Our target is the MalT-like TPR region domain-containing protein from Sclerotinia sclerotiorum.

Here is the target sequence: MYTIPELSELSESPESPELPQLSEITHEYNSAHHQTNPTFAEQGHPKDAPEISKRAFKQYVNLQLIKSCALLEISELDQALGHVEEALFIAEDKNLFYEISKCHLYRGLCFIEMKRWREAKIALVRGVNVRGWGGRVEELMREVQMRIDEDKRGRNQEA

And here is the starting binder: MPSPKKRSLERRLPELLAALFYYEDLYEENEDEDDEEGEEFDSIIERIFREIVRVLLELIAAA

Here is the predicted structure of the unmutated complex.
Amino acid sequence: MYTIPELSELSESPESPELPQLSEITHEYNSAHHQTNPTFAEQGHPKDAPEISKRAFKQYVNLQLIKSCALLEISELDQALGHVEEALFIAEDKNLFYEISKCHLYRGLCFIEMKRWREAKIALVRGVNVRGWGGRVEELMREVQMRIDEDKRGRNQEA
Amino acid sequence: MPSPKKRSLERRLPELLAALFYYEDLYEENEDEDDEEGEEFDSIIERIFREIVRVLLELIAAA
Repeated sequence: MYTIPELSELSESPESPELPQLSEITHEYNSAHHQTNPTFAEQGHPKDAPEISKRAFKQYVNLQLIKSCALLEISELDQALGHVEEALFIAEDKNLFYEISKCHLYRGLCFIEMKRWREAKIALVRGVNVRGWGGRVEELMREVQMRIDEDKRGRNQEA
Repeated sequence: MPSPKKRSLERRLPELLAALFYYEDLYEENEDEDDEEGEEFDSIIERIFREIVRVLLELIAAA
């Protein structure tokens, strides 16, 4: 059985000089308070520390959501949900309001695949304003509501 | 062992992530951008996001 390979630790790759370093961003979040690499901070030097930190947390959240989507595709549903919930915790802790909505949308997608319809409905409502999804979130909510209603009818008929 | 396809995918992943983060920052700065057209919801960000997921899946399959 495959373990969940995490390519997230791109920390040692020799990288192109121009590319933002994914490993640097994730490393900064995971151990930002243990060790600092002042090269990044000194480039944006004087007054940008809160802005840089916020950007790094936003990037971290998006990395977790990407991992979740990949795990969903290979049906590792509990782990997919775990990455979304980690992302949501960080987004809430850092008051990243747009990212909170994104996390809820992908949390809803996890619940859909798990057939946890009521939980999916709640999450999708909280993710309704995510850009690039427009009316698709509303379509998903309608589908989820149909599944909820089907489960109620099925229980009533099996009695 | 390390196939040319695997090396190509490993090189593309950081580039795609950089693009994703660039467009995420760009959209945040341009919140006045018109989003009322539903067909624009395959935005550049979502396309990059999906491509990153696809690349990750191919790397997993190649492992």

Every structure we discuss is computed, and every verdict on binding is a prediction drawn from those structures, with nothing measured.

## Mutant 1: I52A and L57A

Carrying I52A and L57A, the binder is predicted to bind far better than the starting design, our first template. Both edits shrink side chains on its second helix, yet Ala52 still meets the target's Ile66, and Ala57 its Ala70 and Glu73. As the pose shifts, binder Leu56 picks up target Ile66 and Lys67, and binder Tyr27 hydrogen-bonds to target Arg131. Perhaps smaller side chains let the helix settle closer. We carry both edits forward in a new template.

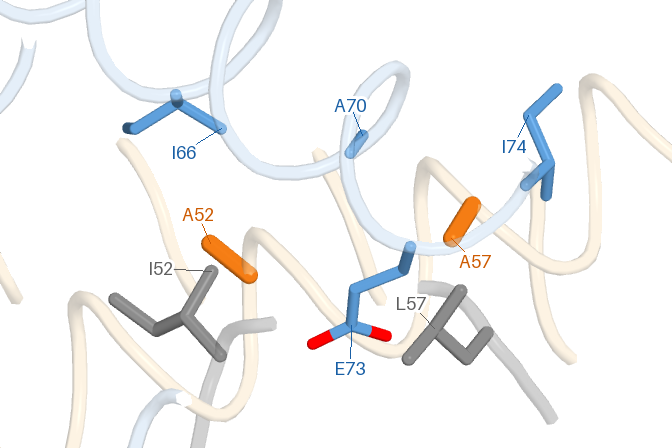
Here are I52A and L57A near Ile66, Ala70, Glu73 and Ile74, with old side chains gray, new ones orange and target residues blue. In every panel, a dashed line is a polar contact in that particular model; a bond that most other predictions lack is treated as absent in the text.

## Mutant 2: L16W and E51I

For the L16W and E51I mutant, we'd expect much weaker binding than the template's. On the binder's first helix, Trp16 finds target Leu19 and Leu22, where leucine had no steady partner. Position 51, on the second helix, trades target Leu7 for Leu22. These greasy contacts near the target's N-terminus may favor a less suitable pose. We keep the template.

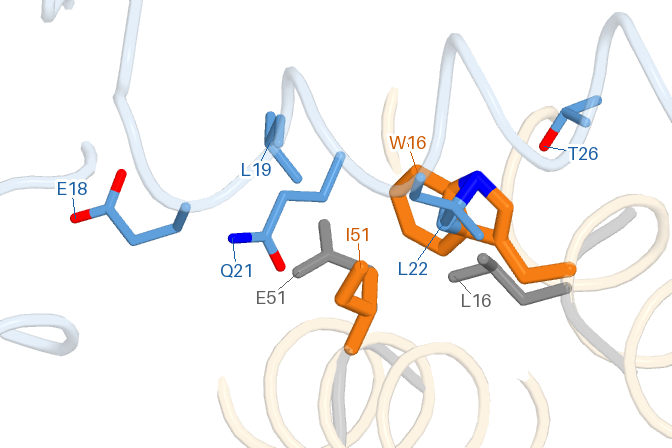
L16W and E51I appear near target Leu19 and Leu22, with the old binder laid onto the new pose.

## Mutant 3: L17D and E46D

With L17D and E46D, predicted binding seems far weaker than the template's. Binder Leu17 rested against target Leu63, while binder Glu46 only grazed target Leu7 and Trp133. The mutant cannot be placed reliably, so we have no new contacts to read. A charge facing a leucine is a plausible culprit, though either edit could matter.

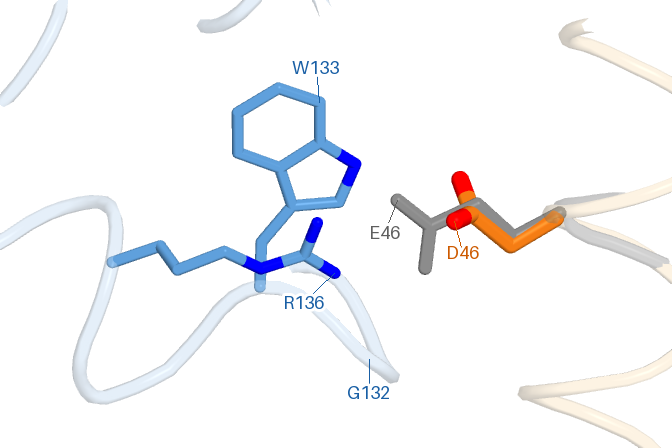
E46D is shown near target Gly132, Trp133 and Arg136, with the mutant laid onto the template's pose.

## Mutant 4: P14L and V53F

Carrying P14L and V53F, the binder is predicted to bind far worse than the template. Its Pro14, in the first helix, had no lasting contact, but its Val53 sat against Ile66, Cys69 and Glu73 on a target helix. Again, no trustworthy pose emerges. I suspect the phenylalanine ring is too large for that spot, although replacing the proline may matter too.

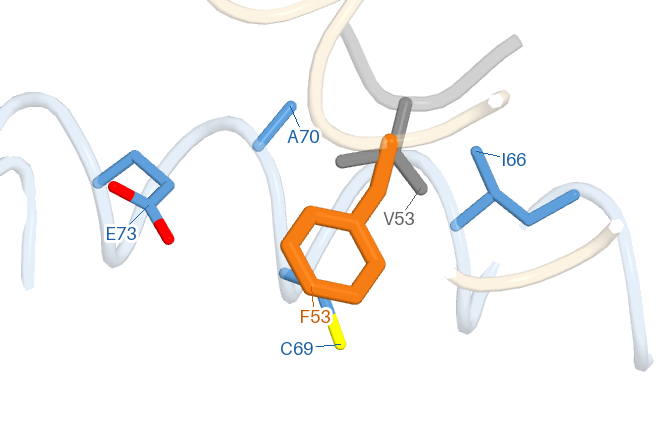
V53F is shown with target Ile66, Cys69, Ala70 and Glu73.

## Mutant 5: I48M and F49T

For the I48M and F49T mutant, we'd expect weaker binding than the template's. Phe49, on the binder's second helix, covered a hydrophobic patch of target Leu65, Ile66, Cys69 and Tyr106. The small, polar threonine merely brushes Ile66 and Tyr106, and binder Ala52 loses Ile66 as the pose shifts. Met48 reaches target Leu22 and Ile25, where isoleucine had no steady partner, but that apparently cannot make up for the missing ring.

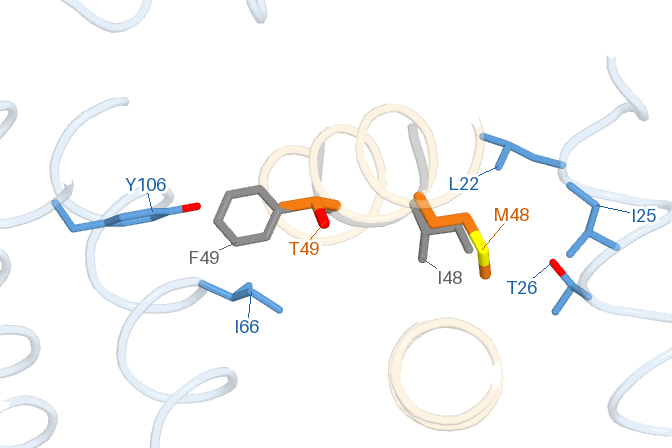
I48M and F49T appear with target Leu22, Ile25, Ile66 and Tyr106, with the old binder laid onto the new pose.

## Mutant 6: E15N and F49L

With E15N and F49L, predicted binding seems weaker than the template's. The binder's position 15 goes from no steady contact to skimming target Thr26 and Asn30. Leu49 holds only Ile66 of the old patch, and binder Ala52 and Val53 both slip off that residue, despite some new contacts elsewhere. Leucine is hydrophobic, so I infer that this patch also needs the breadth of a ring.

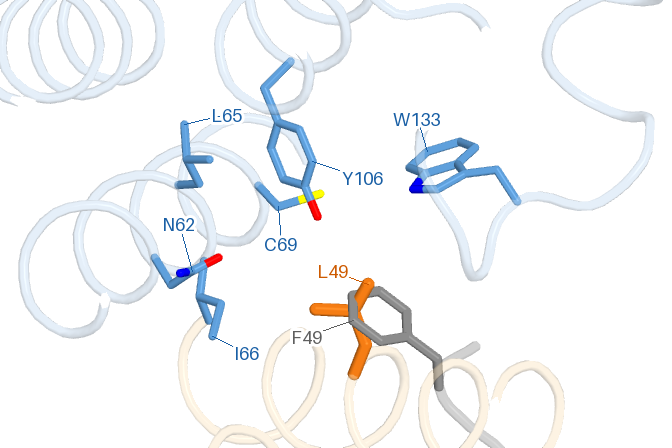
F49L is shown among target Leu65, Ile66, Cys69 and Tyr106.

## Mutant 7: L17I and L56W

Carrying L17I and L56W, the binder is predicted to bind about as well as the template. Its Ile17 keeps target Leu63 and adds Phe40. Its Trp56 keeps the leucine's partners, Ile66, Lys67 and Ala70, and adds Leu63, while its Ala52 loses Ile66 in the shifted pose. Both positions seem to accept another hydrophobic residue, but with no net gain we keep the template.

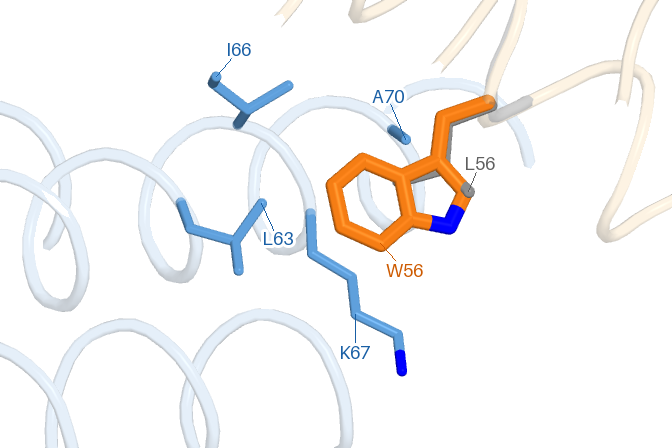
L56W appears with target Leu63, Ile66, Lys67 and Ala70, with the old binder laid onto the new pose.

## Mutant 8: R50K and V53M

For the R50K and V53M mutant, we'd expect much weaker binding than the template's. Binder Arg50 hydrogen-bonded to the backbone of target Pro5 and leaned on Leu7, while Val53 fitted against the target helix. The mutant's placement is too uncertain to give contacts. Lysine preserves the charge, whereas methionine again enlarges position 53, so crowding is one possible explanation.

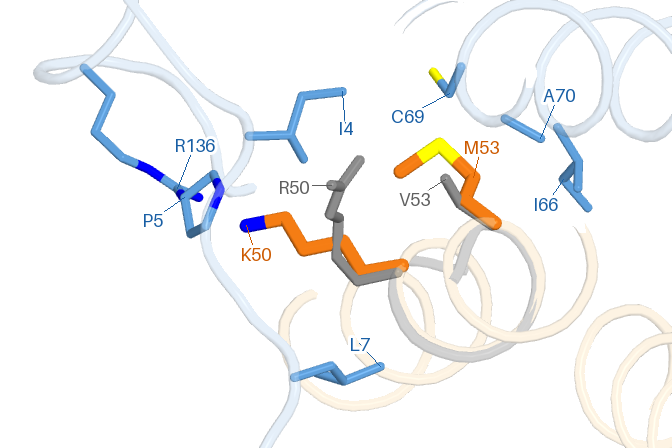
R50K and V53M appear near target Pro5, Leu7, Ile66 and Cys69, with the mutant laid onto the template's pose.

## Mutant 9: A57G and A61R

With A57G and A61R, predicted binding seems weaker than the template's. Near the end of the binder's second helix, Ala57 touched target Ala70 and Glu73, and Ala61 just reached Ile74. Neither replacement holds a steady contact, and binder Ile60 loses Ile74 too. Glycine removes the methyl group and tends to loosen helices, so it may take shrinking too far, though the arginine could share the blame.

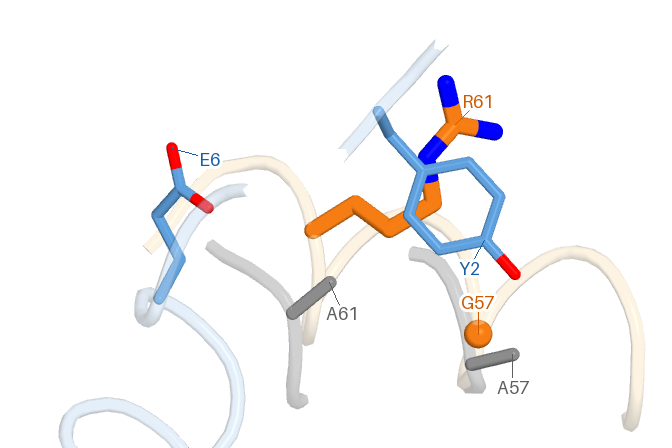
A57G and A61R are drawn with target Tyr2 and Glu6, with the old binder laid onto the new pose.

## Mutant 10: E28I and L56I

Carrying E28I and L56I, the binder is predicted to bind far worse than the template. Glu28, on its first helix, formed a salt bridge with target Lys58, and isoleucine makes no lasting contact there. Ile56 keeps the leucine's partners, and binder Asp42 gains target Gly132 as the pose moves. The likelier cost is leaving Lys58 without this polar partner, but the edits aren't tested separately.

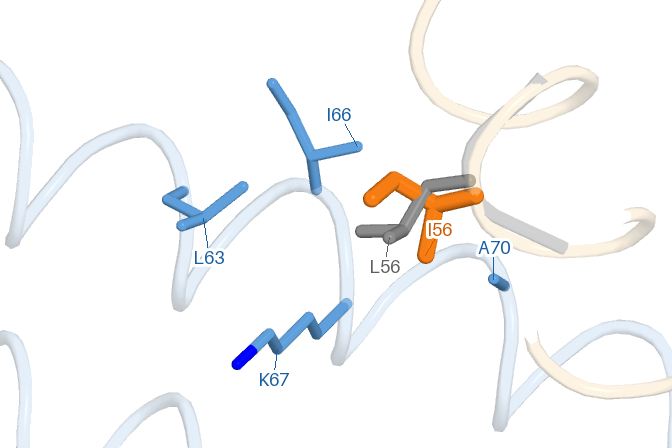
L56I appears with target Leu63, Ile66, Lys67 and Ala70, with the old binder laid onto the new pose.

## Mutant 11: R50K and E51K

For the R50K and E51K mutant, we'd expect binding on par with the template's, so neither edit is kept. The binder's Lys50 gives up target Pro5 and Leu7, and its Lys51 trades Leu7 for a glancing contact with Leu10. Those N-terminal contacts therefore look dispensable. Since R50K is tolerated here, V53M becomes the stronger suspect in mutant 8.

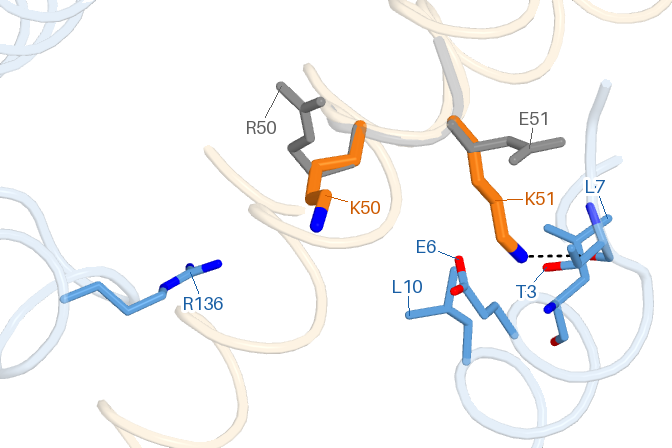
R50K and E51K appear near target Leu7, Leu10 and Arg136, with the old binder laid onto the new pose.

## Mutant 12: L17D and A18I

With L17D and A18I, predicted binding seems far weaker than the template's. Binder Ala18 had no regular partner, Leu17 had target Leu63, and the mutant finds no dependable pose. Both mutants containing Asp17 behave this way, while Ile17 is tolerated, which suggests that Leu63 needs a nonpolar neighbor.

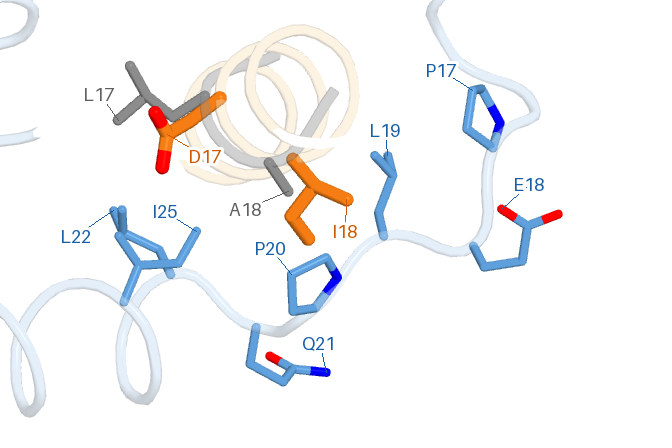
L17D and A18I appear with target Leu19, Leu22 and Ile25, with the mutant laid onto the template's pose.

## Mutant 13: A18W and V53L

Carrying A18W and V53L, the binder is predicted to bind far worse than the template. We cannot place it with any certainty. Tryptophan adds bulk where the binder's Ala18 made no steady contact, which may itself be harmful. But phenylalanine, methionine and now leucine at 53 all accompany the same result, suggesting little spare room against target Ile66, Cys69 and Glu73.

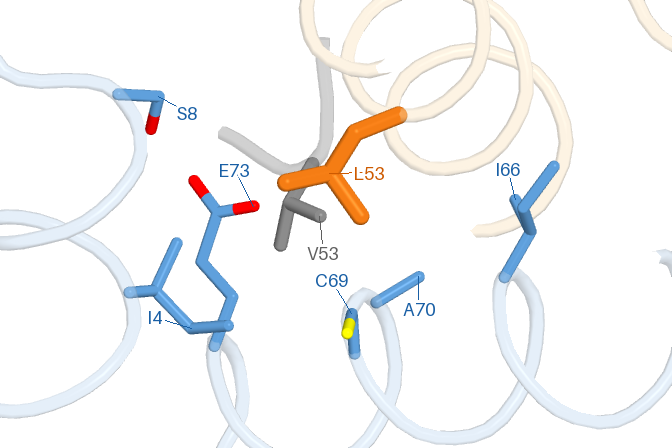
V53L is shown with target Ile66, Cys69, Ala70 and Glu73.

## Mutant 14: L20F and F49I

For the L20F and F49I mutant, we'd expect weaker binding than the template's. On the binder's first helix, position 20 exchanges a faint contact with target Ile66 for a firmer one with Asn62. Ile49 retains only a light touch on target Tyr106, and binder Ala52 loses Ile66. Once more, a smaller side chain seems unable to cover the phenylalanine's patch.

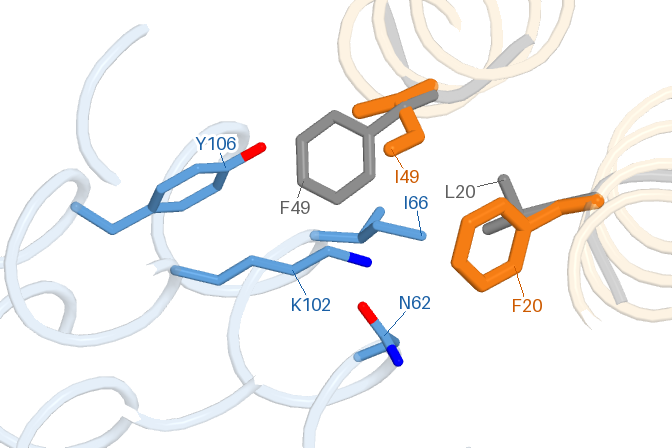
L20F and F49I appear with target Asn62, Ile66, Lys102 and Tyr106, with the old binder laid onto the new pose.

## Mutant 15: F49Y and R50S

With F49Y and R50S, predicted binding seems far weaker than the template's. The binder's Tyr49 keeps target Ile66 and Tyr106, even hydrogen-bonding to the latter, but loses Leu65 and Cys69. Its Ser50 gives up Pro5 and Leu7 and only skims Leu10. Elsewhere, binder Asp42 loses its salt bridge to target Arg131, and Ala52 loses Ile66. The hydroxyl may draw the ring off its hydrophobic seat, though serine could contribute.

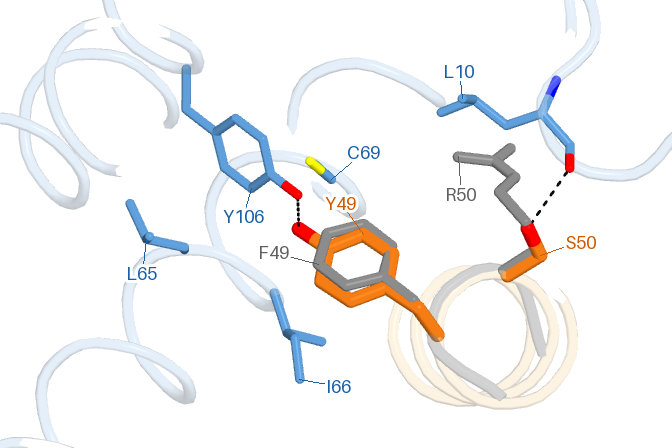
F49Y and R50S appear with target Leu10, Leu65, Ile66, Cys69 and Tyr106, with the old binder laid onto the new pose.

## Mutant 16: L16F and E28D

Carrying L16F and E28D, the binder is predicted to bind worse than the template. Its position 16 has no steady contact before or after, and Asp28 preserves the salt bridge to target Lys58. The contacts don't explain this result, although they do show that keeping this bridge is no guarantee.

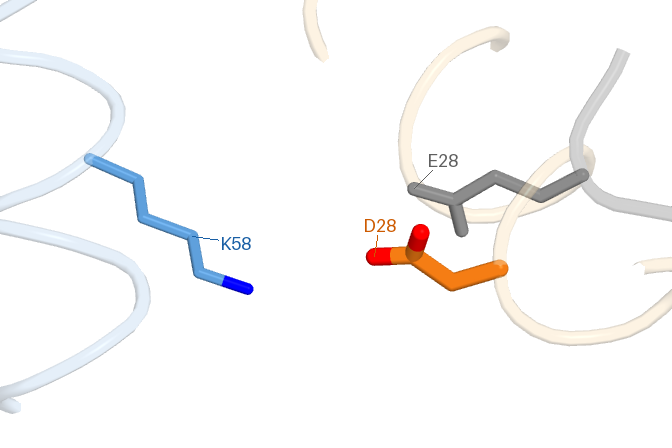
E28D is shown with target Lys58.

## Mutant 17: E24D and D42A

For the E24D and D42A mutant, we'd expect much stronger binding than the template's. The binder's position 24 loses its salt bridge to target Lys102 and sits near the like-charged Glu99. Ala42, on the second helix, still touches target Arg131 but gives up that salt bridge.

The gains lie elsewhere. Binder Glu39 now forms a salt bridge with Arg131 and hydrogen-bonds to the backbone of Gly132, while binder Asp35 makes a backbone hydrogen bond to Arg131. Removing Asp42 may free this target loop for better partners, though we can't credit either edit alone. Both enter the new template.

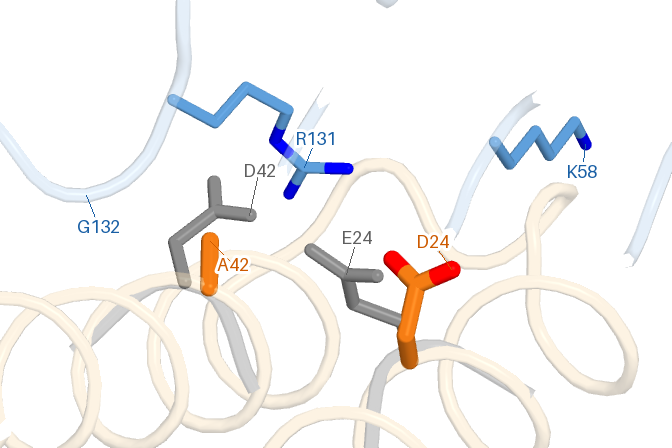
E24D and D42A appear with target Lys58, Arg131 and Gly132, with the old binder laid onto the new pose.

## Mutant 18: E28Q and E33N

With E28Q and E33N, predicted binding seems stronger than the template's. The binder's Gln28 replaces the salt bridge with hydrogen bonds to target Lys58 and Glu99, and also lies against Tyr98. An amide both donates and accepts hydrogen bonds, which may suit a spot between opposite charges. In the binder's loop, Asn33 keeps the glutamate's backbone hydrogen bond to Arg131. As the pose shifts, binder Glu39 bonds to the backbone of target Gly134, and Ser43 meets Gly132. We carry the pair forward together.

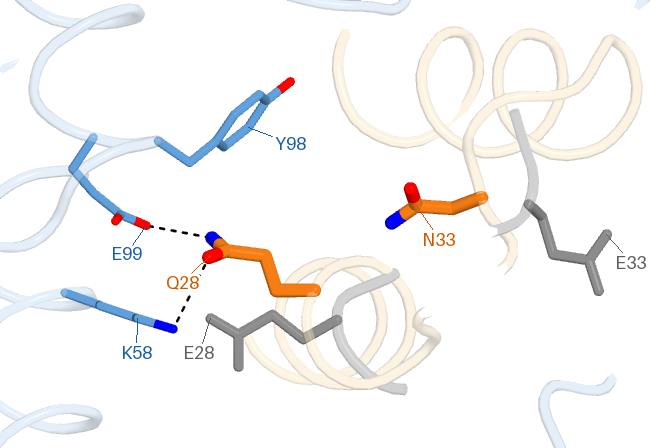
E28Q and E33N appear with target Lys58, Tyr98 and Glu99, with the old binder laid onto the new pose.

## Mutant 19: A42Q and I48M

Carrying A42Q and I48M, the binder is predicted to bind far worse than the template. Its Gln42 adds target Gly132 to Arg131, and the previously unengaged position 48 reaches target Leu22. But the pose moves: binder Tyr27 and Gln28 lose target Tyr98, and Asn33 loses its bond to Arg131, although Tyr27 gains one. Glutamine may crowd the loop, or methionine may pull the binder aside. We keep the template.

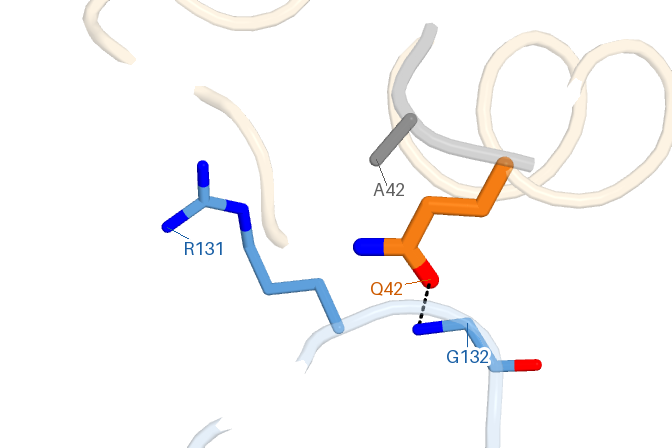
A42Q is shown with target Arg131 and Gly132.

## What this target wants

The best design overall is mutant 18, carrying I52A, L57A, E24D, D42A, E28Q and E33N. It has a confidently modelled interface and is predicted to bind far better than the start.

Here is its sequence: MPSPKKRSLERRLPELLAALFYYDDLYQENEDNDDEEGEEFASIIERIFREAVRVLAELIAAA

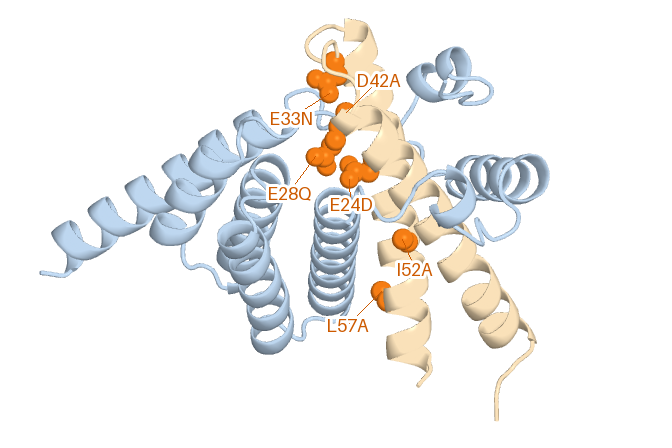
The whole final complex shows the target in pale blue, the binder in pale orange and the side chains changed from the start as orange spheres.

Because edits come in pairs, these preferences are inferences. The predictions favor a close hydrophobic fit along the target helix from Leu63 to Ile74. On the binder, that means phenylalanine at 49, valine at 53, alanines at 52 and 57, and nonpolar side chains at 17 and 56, supported by Phe21 and Ile60.

Beside that core, they favor matched polar partners. Binder Gln28 links target Lys58 and Glu99, and binder Asp25 pairs with target Arg55. The target's loop from Arg131 to Gly134 is held by binder Asn33, Asp35 and Glu39, with a small alanine at 42. Aspartate at 24 accompanies a large predicted gain, though its own role is unclear.

The predictions argue against aspartate at 17, larger residues at 53, glycine at 57, isoleucine at 28 and every replacement tried for Phe49. They also give no reward for added hydrophobic contacts near the target's N-terminus, and favor preserving the fit at the central helix and the Arg131 loop.